# A nanobody against a Shewanella Smr domain protein

The binder covers a patch of the Smr domain-containing protein from Shewanella where a helix lies beside exposed strands, bordered by loops and acidic residues. It is a nanobody that reaches this surface mainly through its CDR2 and CDR3 loops.

Target sequence: MSEDDSALFLASMQGVKPLKANNAVAPSQGGTSPEGQRRHQEALRRLALEKLSLELDDITPLAPQAVVSVKSQGVQGQVFKLFRQGKYEIQADLDLTGLSLARARELLYDFVTNSQSSGLRNLIVIHGTGVNSQPIPAKLKSYVSAWLAEIEGVQAFHSAPPAWGGAGAMMVMLAKSAQDKLDTAEQHHKGTHRWA

Starting nanobody: QVQLQESGGGLVQPGGSLRLSCSASGSLSSFRVVGWYRQALGKQRELVANISRRGLTAYIDSVKGRFTISRDNAKNMVYLQMNSLKPEDTAVYFCNAANWGLFAPPRSDDYWGQGTQVTVSS

Structure prediction before any mutation:
Amino acid sequence: MSEDDSALFLASMQGVKPLKANNAVAPSQGGTSPEGQRRHQEALRRLALEKLSLELDDITPLAPQAVVSVKSQGVQGQVFKLFRQGKYEIQADLDLTGLSLARARELLYDFVTNSQSSGLRNLIVIHGTGVNSQPIPAKLKSYVSAWLAEIEGVQAFHSAPPAWGGAGAMMVMLAKSAQDKLDTAEQHHKGTHRWA
Amino acid sequence: QVQLQESGGGLVQPGGSLRLSCSASGSLSSFRVVGWYRQALGKQRELVANISRRGLTAYIDSVKGRFTISRDNAKNMVYLQMNSLKPEDTAVYFCNAANWGLFAPPRSDDYWGQGTQVTVSS
């Protein structure tokens, strides 16, 4: 049982509560209130961001020119080969250079999760090589690499080929979202009152 | 307390293959990362390959294309398939299990196996 499940349970509802002045609430059989859903989604986001460390001791420093190459074991070798060669269309990009680590972390997480929800599969993240960054060279590159490994939905990432920014940029491959799977399966009539 | 057990080491000719296995007394999926390190005689222990709970894999440059790390959660096993072996791959190989990220350095509270010898000689 993960801590995410515990936080989800705790955040899901004060909703079984008498109403208004007490805790008895008859929830609709289809879901939670709009405010409750927004609060729940923000709680999930905050938990996910906590997995993306800002601590230097949690990060293995990379060289500025290092080629980062990561894939899920479920990604076929031929698919990864095409991916690392830049053969797939890049559908969106994000430039993190010049940002604080805390701001970059938030933007990266939101960029990846929003892109996946929009059905995008192939992204570019620009982080620079950081040859002069402090306290370590390649600081943002090192953190972006560690963060991408912890964000749900990331299936692969690889330093870009020169045409897309080389060692200062990262290509990212995303898994299909749950909504994409539903759309592809020709959504049958189904009262989905909760989402994962 | 989790105990790790490696198997599959041995003597092999250059160009040969070996498959290392790592099993645990507890569930390997409870760890964020499981990986293989190696230590050659007179050298420091170095990372070879990692695999995260989500199945993301990373390798050092000298083994890319030759080694493949994988996990089988149903069998509670992590494997290192080593192909095209070279004399420089000779080392004791250790399984490591950690609750840190894929790109985190090893820590004193990681779990380690006892190691298995891999020798590549003509």

Numbering is sequential along each chain, not an antibody scheme. All structures and changes in binding here are predictions, not measurements. Each design is compared with the parent, the best design so far, and mutations always refer to the binder.

## The CDR2 and CDR3 contacts

Problem: What does L56H+F103N do? Leu56 rests against the target's Val70, Ser72, Ala149 and Gln155. Phe103 lies against its Val70, Ser145, Ala146, Ala149 and Phe157, and hydrogen-bonds through the backbone to its Thr60.

Solution: The design ranks far worse, with no reliable binding pose. Polar side chains probably suit this largely nonpolar patch poorly, though the two effects cannot be separated.

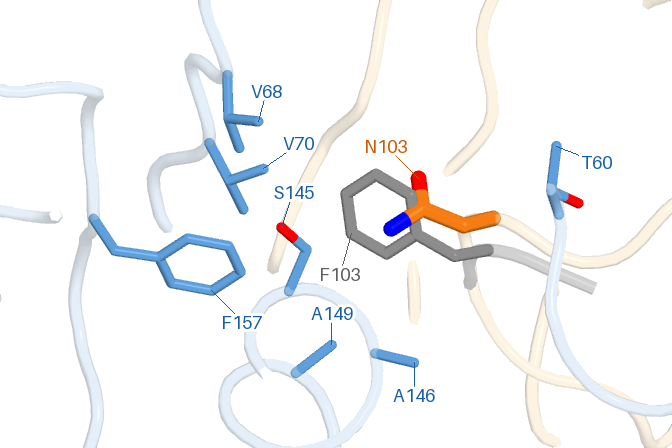
F103N, overlaid on the parent's pose near Val70, Ala149 and Phe157, with the old side chain gray, the new one orange and target residues blue. Only one of the repeated predictions is pictured each time, with dashes for its possible hydrogen bonds; the description keeps to bonds found in a majority of the models.

Problem: Can L56I alone preserve Leu56's fit against the target's Val70 and Ala149?

Solution: It ranks far worse, and its placement is uncertain. Isoleucine is equally hydrophobic but branches nearer the backbone, so shape apparently matters here.

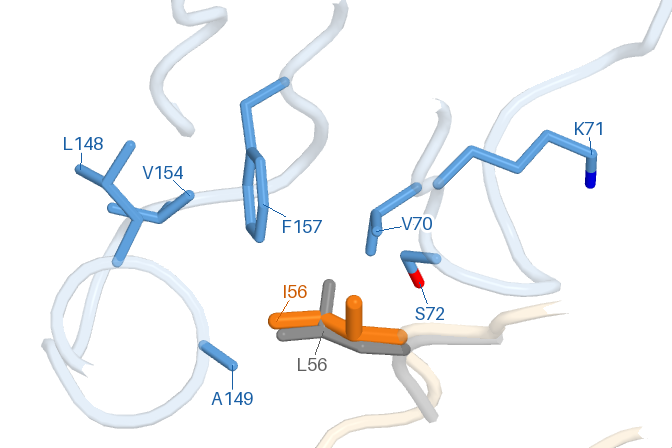
L56I, overlaid on the parent's pose near Val70, Ser72 and Ala149.

Problem: How does G55T+T57Y fare? Gly55 and Thr57 make backbone-to-backbone hydrogen bonds with the target's Gln73 and Lys71, respectively.

Solution: Far worse than the parent, with no dependable pose. Added bulk may disturb this close backbone pairing.

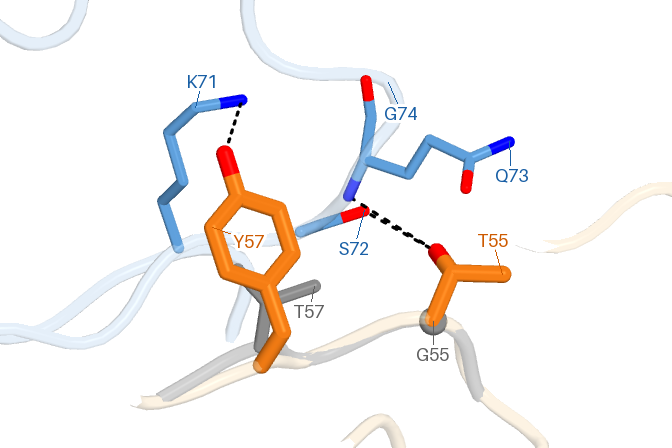
G55T+T57Y beside Lys71, Ser72 and Gln73.

Problem: What follows from R54N+R107L? Arg54 hydrogen-bonds to the target backbone at Ala149, Ile151 and Val154. Arg107 bonds to the backbone of the target's Asp57 and forms a salt bridge with its Asp58.

Solution: The ranking falls steeply and no clear pose emerges. Losing either arginine's reach and charge could be responsible.

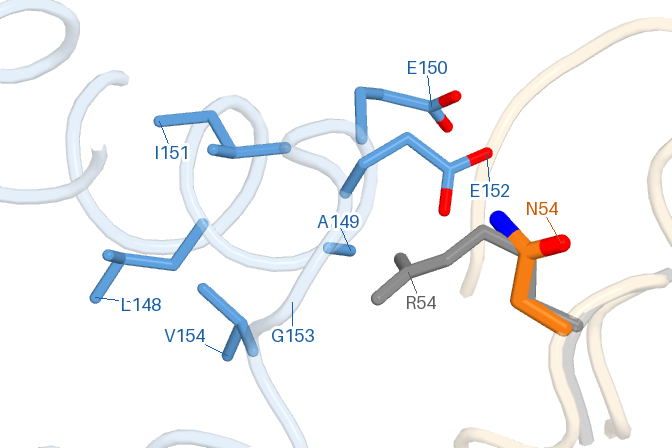
R54N, overlaid on the parent's pose near Ala149, Ile151 and Val154.

Problem: Is there room for G101V, where Gly101 only grazes the target's Glu150?

Solution: This design ranks far worse and cannot be placed with confidence. So faint a contact explains little; CDR3 may need glycine's small size or backbone freedom.

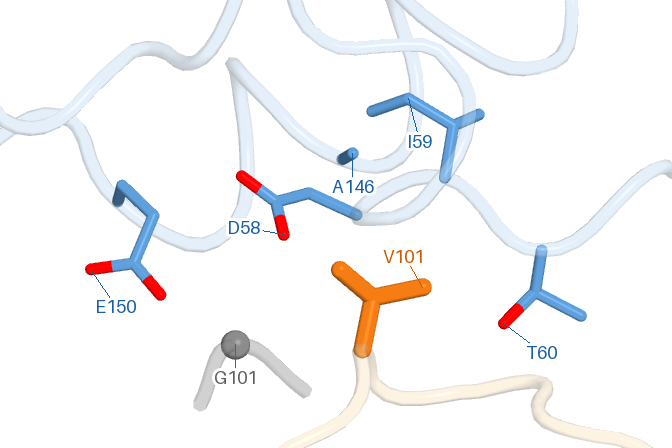
G101V near Ala146 and Glu150.

Problem: What about A58G+F103Y? Ala58 brushes the target's Ser69 and Val70, while Phe103 covers the patch around its Ala149 and Phe157.

Solution: The pair ranks far worse, leaving the pose unresolved. Tyrosine's hydroxyl may be awkward to bury, or glycine may loosen CDR2.

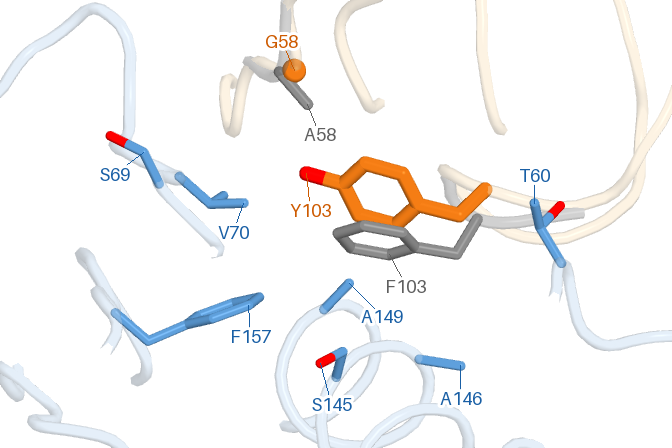
A58G+F103Y, overlaid on the parent's pose near Ser69, Val70 and Phe157.

## Binder position 56 and its surroundings

Problem: How does L56N+A58V compare? Leu56 and Ala58 both meet the target's Val70, the alanine only lightly.

Solution: It ranks far worse, without a credible pose. Asparagine is near leucine in size but polar, a likely mismatch, although valine may contribute.

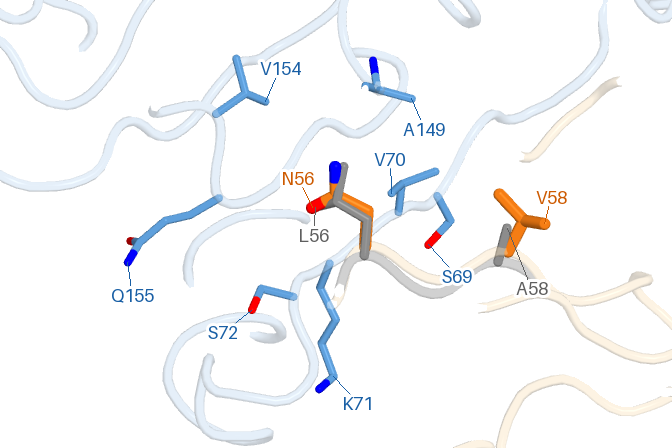
L56N+A58V, overlaid on the parent's pose near Ser69, Val70 and Ala149.

Problem: What happens with L56I+R107K, which alters Leu56 against the target's Val70 and Arg107 against its Asp58?

Solution: The ranking is far worse and the pose uncertain. L56I does this alone, so the design says little about lysine.

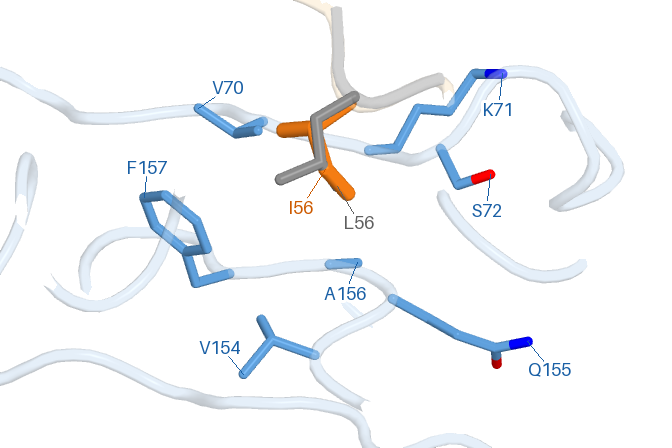
L56I, overlaid on the parent's pose near Val70, Ser72 and Gln155.

Problem: And L56T+P105I? Leu56 lies between the target's Val70 and Ala149, and Pro105 leans on its Asp58.

Solution: These mutations rank far worse, with no settled pose. Threonine probably fills leucine's space poorly, and removing proline may relax CDR3.

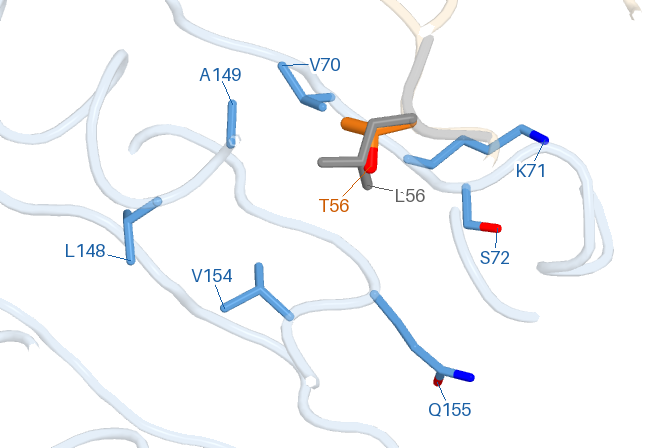
L56T, overlaid on the parent's pose near Val70, Ala149 and Gln155.

Problem: What does A58Q do to Ala58's faint contact with the target's Ser69 and Val70?

Solution: The design ranks better and becomes the parent. Gln58 touches the same residues just as lightly, so the contacts do not explain the gain.

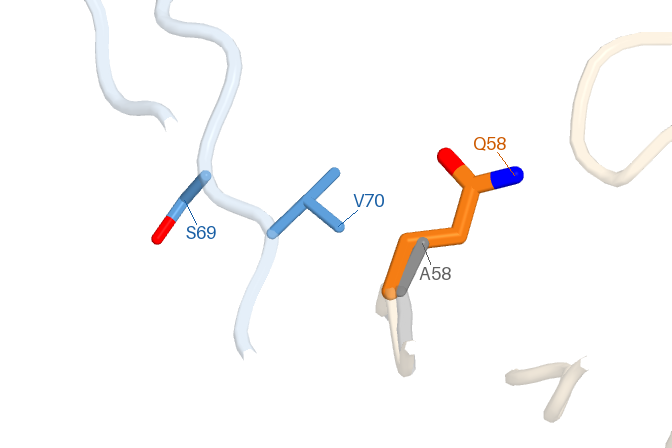
A58Q beside Ser69 and Val70.

Problem: Where does L56H+R107H land? Leu56 still meets the target's Val70 and Ala149, and Arg107 pairs with its Asp58.

Solution: It ranks far worse than the new parent and lacks a trustworthy pose. Histidine, polar and mostly uncharged, may be a poor substitute at either site.

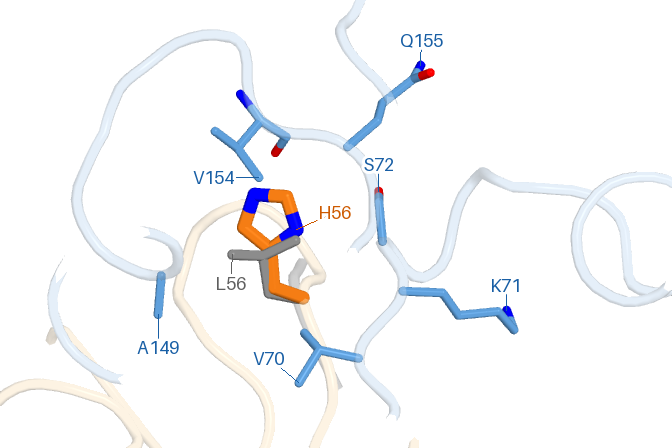
L56H, overlaid on the parent's pose near Val70, Ser72 and Ala149.

## The helix end and the strand edge

Problem: What comes of R54V+G101Y? Arg54 bonds to the target backbone at Ala149, Ile151 and Val154, while Gly101 skims its Glu150.

Solution: A far worse ranking, with no convincing pose. Valine's side chain cannot hydrogen-bond, and tyrosine replaces a glycine already sensitive to mutation; either could suffice.

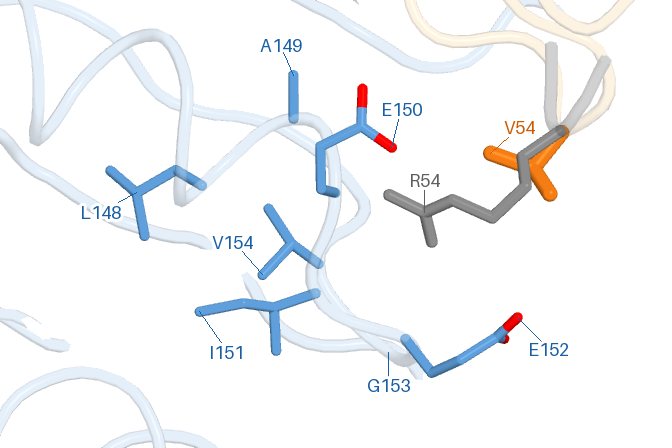
R54V, overlaid on the parent's pose near Ala149, Ile151 and Val154.

Problem: How does G55Q+T57Y affect the pairing of Gly55 and Thr57 with the target's Gln73 and Lys71?

Solution: The design ranks far worse. The backbone pairing survives and Tyr57 lies against both target residues, but the binder's Arg71 loses its backbone hydrogen bond to Gln73. The larger side chains may shift the fit.

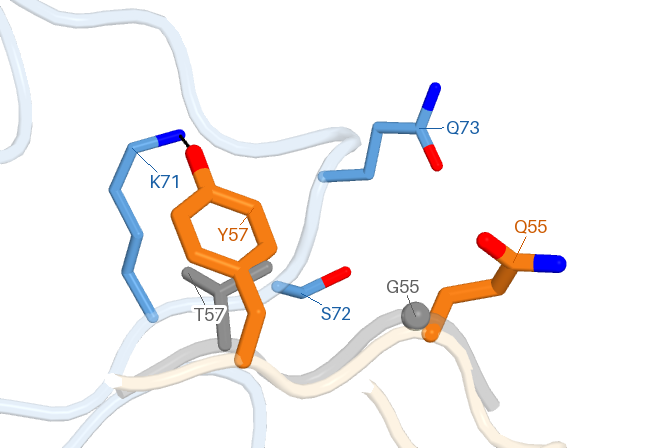
G55Q+T57Y beside Lys71, Ser72 and Gln73.

Problem: What is the effect of R32K+T57S? Arg32 in CDR1 forms a salt bridge with the target's Glu150, and Thr57 bonds to the backbone of its Lys71.

Solution: This pair ranks better and is carried forward. Lys32 keeps the salt bridge and Ser57 the hydrogen bonds. The charge and hydroxyl are preserved, but the source of the gain is unclear.

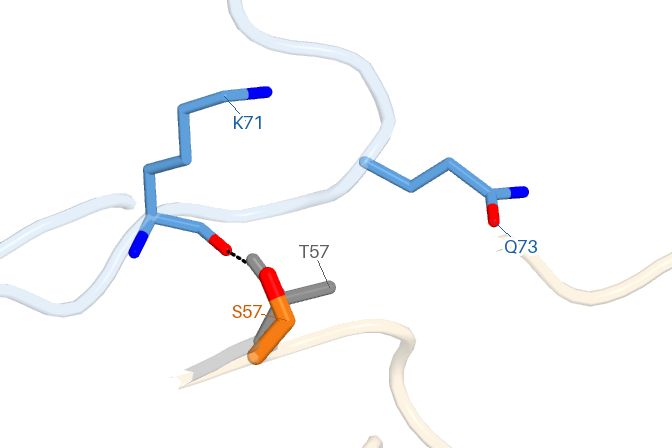
T57S beside Lys71 and Gln73.

Problem: How does R54I+S57T perform? Arg54 now bonds to the target backbone at Ile151 and Val154 and touches its Glu152, while Ser57 pairs with its Lys71.

Solution: It ranks far worse, and the pose becomes doubtful. Earlier parents carry Thr57, so losing arginine's hydrogen bonds is the likelier cause.

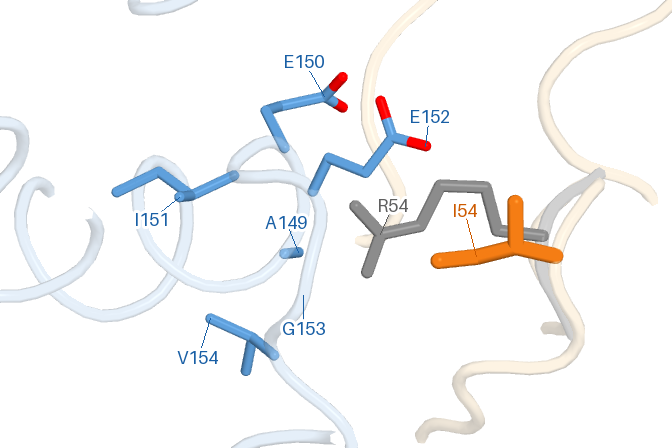
R54I, overlaid on the parent's pose near Ile151, Glu152 and Val154.

## Within the binder's loops

Problem: Does R53S+W100G matter, when neither Arg53 nor Trp100 touches the target consistently?

Solution: The design ranks far better and becomes the parent. Neither new residue makes a lasting contact, but Phe103 gains one with the target's Leu62, while Arg107 loses its bond to the target's Asp57. Shedding bulk may let the loops settle differently; neither mutation can be credited alone.

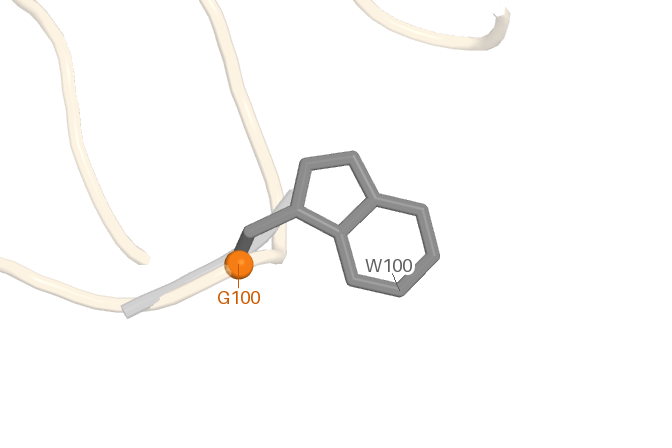
W100G, with no target residue close enough to be drawn.

Problem: What does G55Y+S57Y bring, where Gly55 and Ser57 pair with the target's Gln73 and Lys71?

Solution: The result ranks far worse. The tyrosines keep the pairing and add contacts along that edge. However, Arg54 loses its bond to the target's Ile151, Leu56 its contact with Gln155, and the binder's Arg71 its bond to Gln73. The rings probably nudge CDR2 out of place.

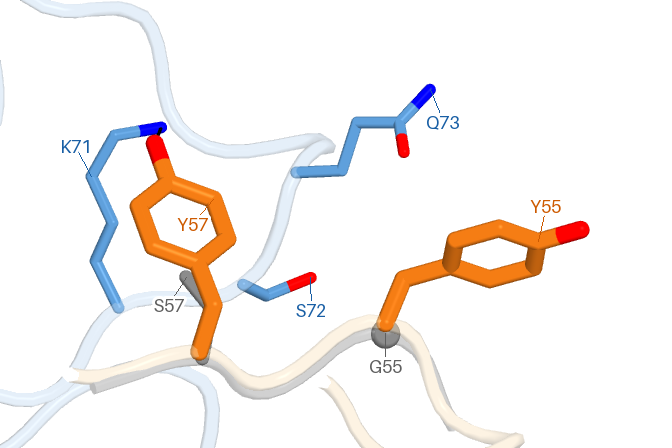
G55Y+S57Y beside Lys71, Ser72 and Gln73.

## What the target wants

The best design carries R32K+R53S+T57S+A58Q+W100G. It ranks far better than the start, with a confidently predicted interface.

Final nanobody: QVQLQESGGGLVQPGGSLRLSCSASGSLSSFKVVGWYRQALGKQRELVANISSRGLSQYIDSVKGRFTISRDNAKNMVYLQMNSLKPEDTAVYFCNAANGGLFAPPRSDDYWGQGTQVTVSS

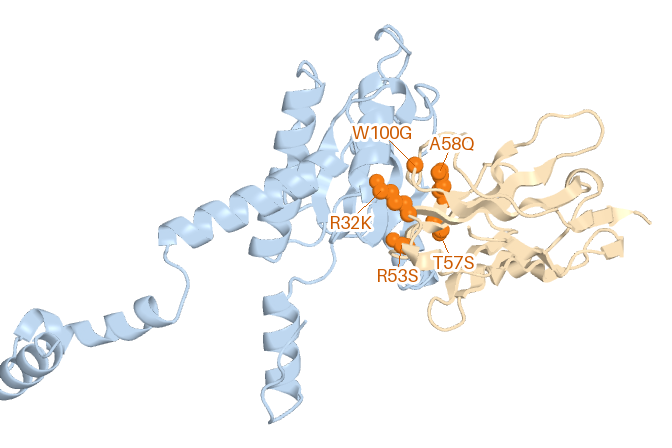
The final complex, with the target pale blue, the binder pale orange and side chains that differ from the start as orange spheres.

The predictions favor a hydrophobic core of Leu56 and Phe103, joined by Leu102, over the target's Val70 and Ala149. Even isoleucine is a poor replacement at binder position 56. Around this core, they favor Arg54 reaching the target backbone at the helix end, a positive residue at position 32 facing the target's Glu150, and small Gly55 and Ser57 along its Lys71 to Gln73 edge.

They also favor keeping Gly101, with glutamine at position 58 and the smaller Ser53 and Gly100 as a pair. Evidence for Arg54, Gly55, Phe103 and Pro105 comes only from combined mutations. On these predictions, avoid polar substitutions in the core, short replacements for Arg54, and bulk at positions 55 and 57 together, where extra contacts accompany losses elsewhere.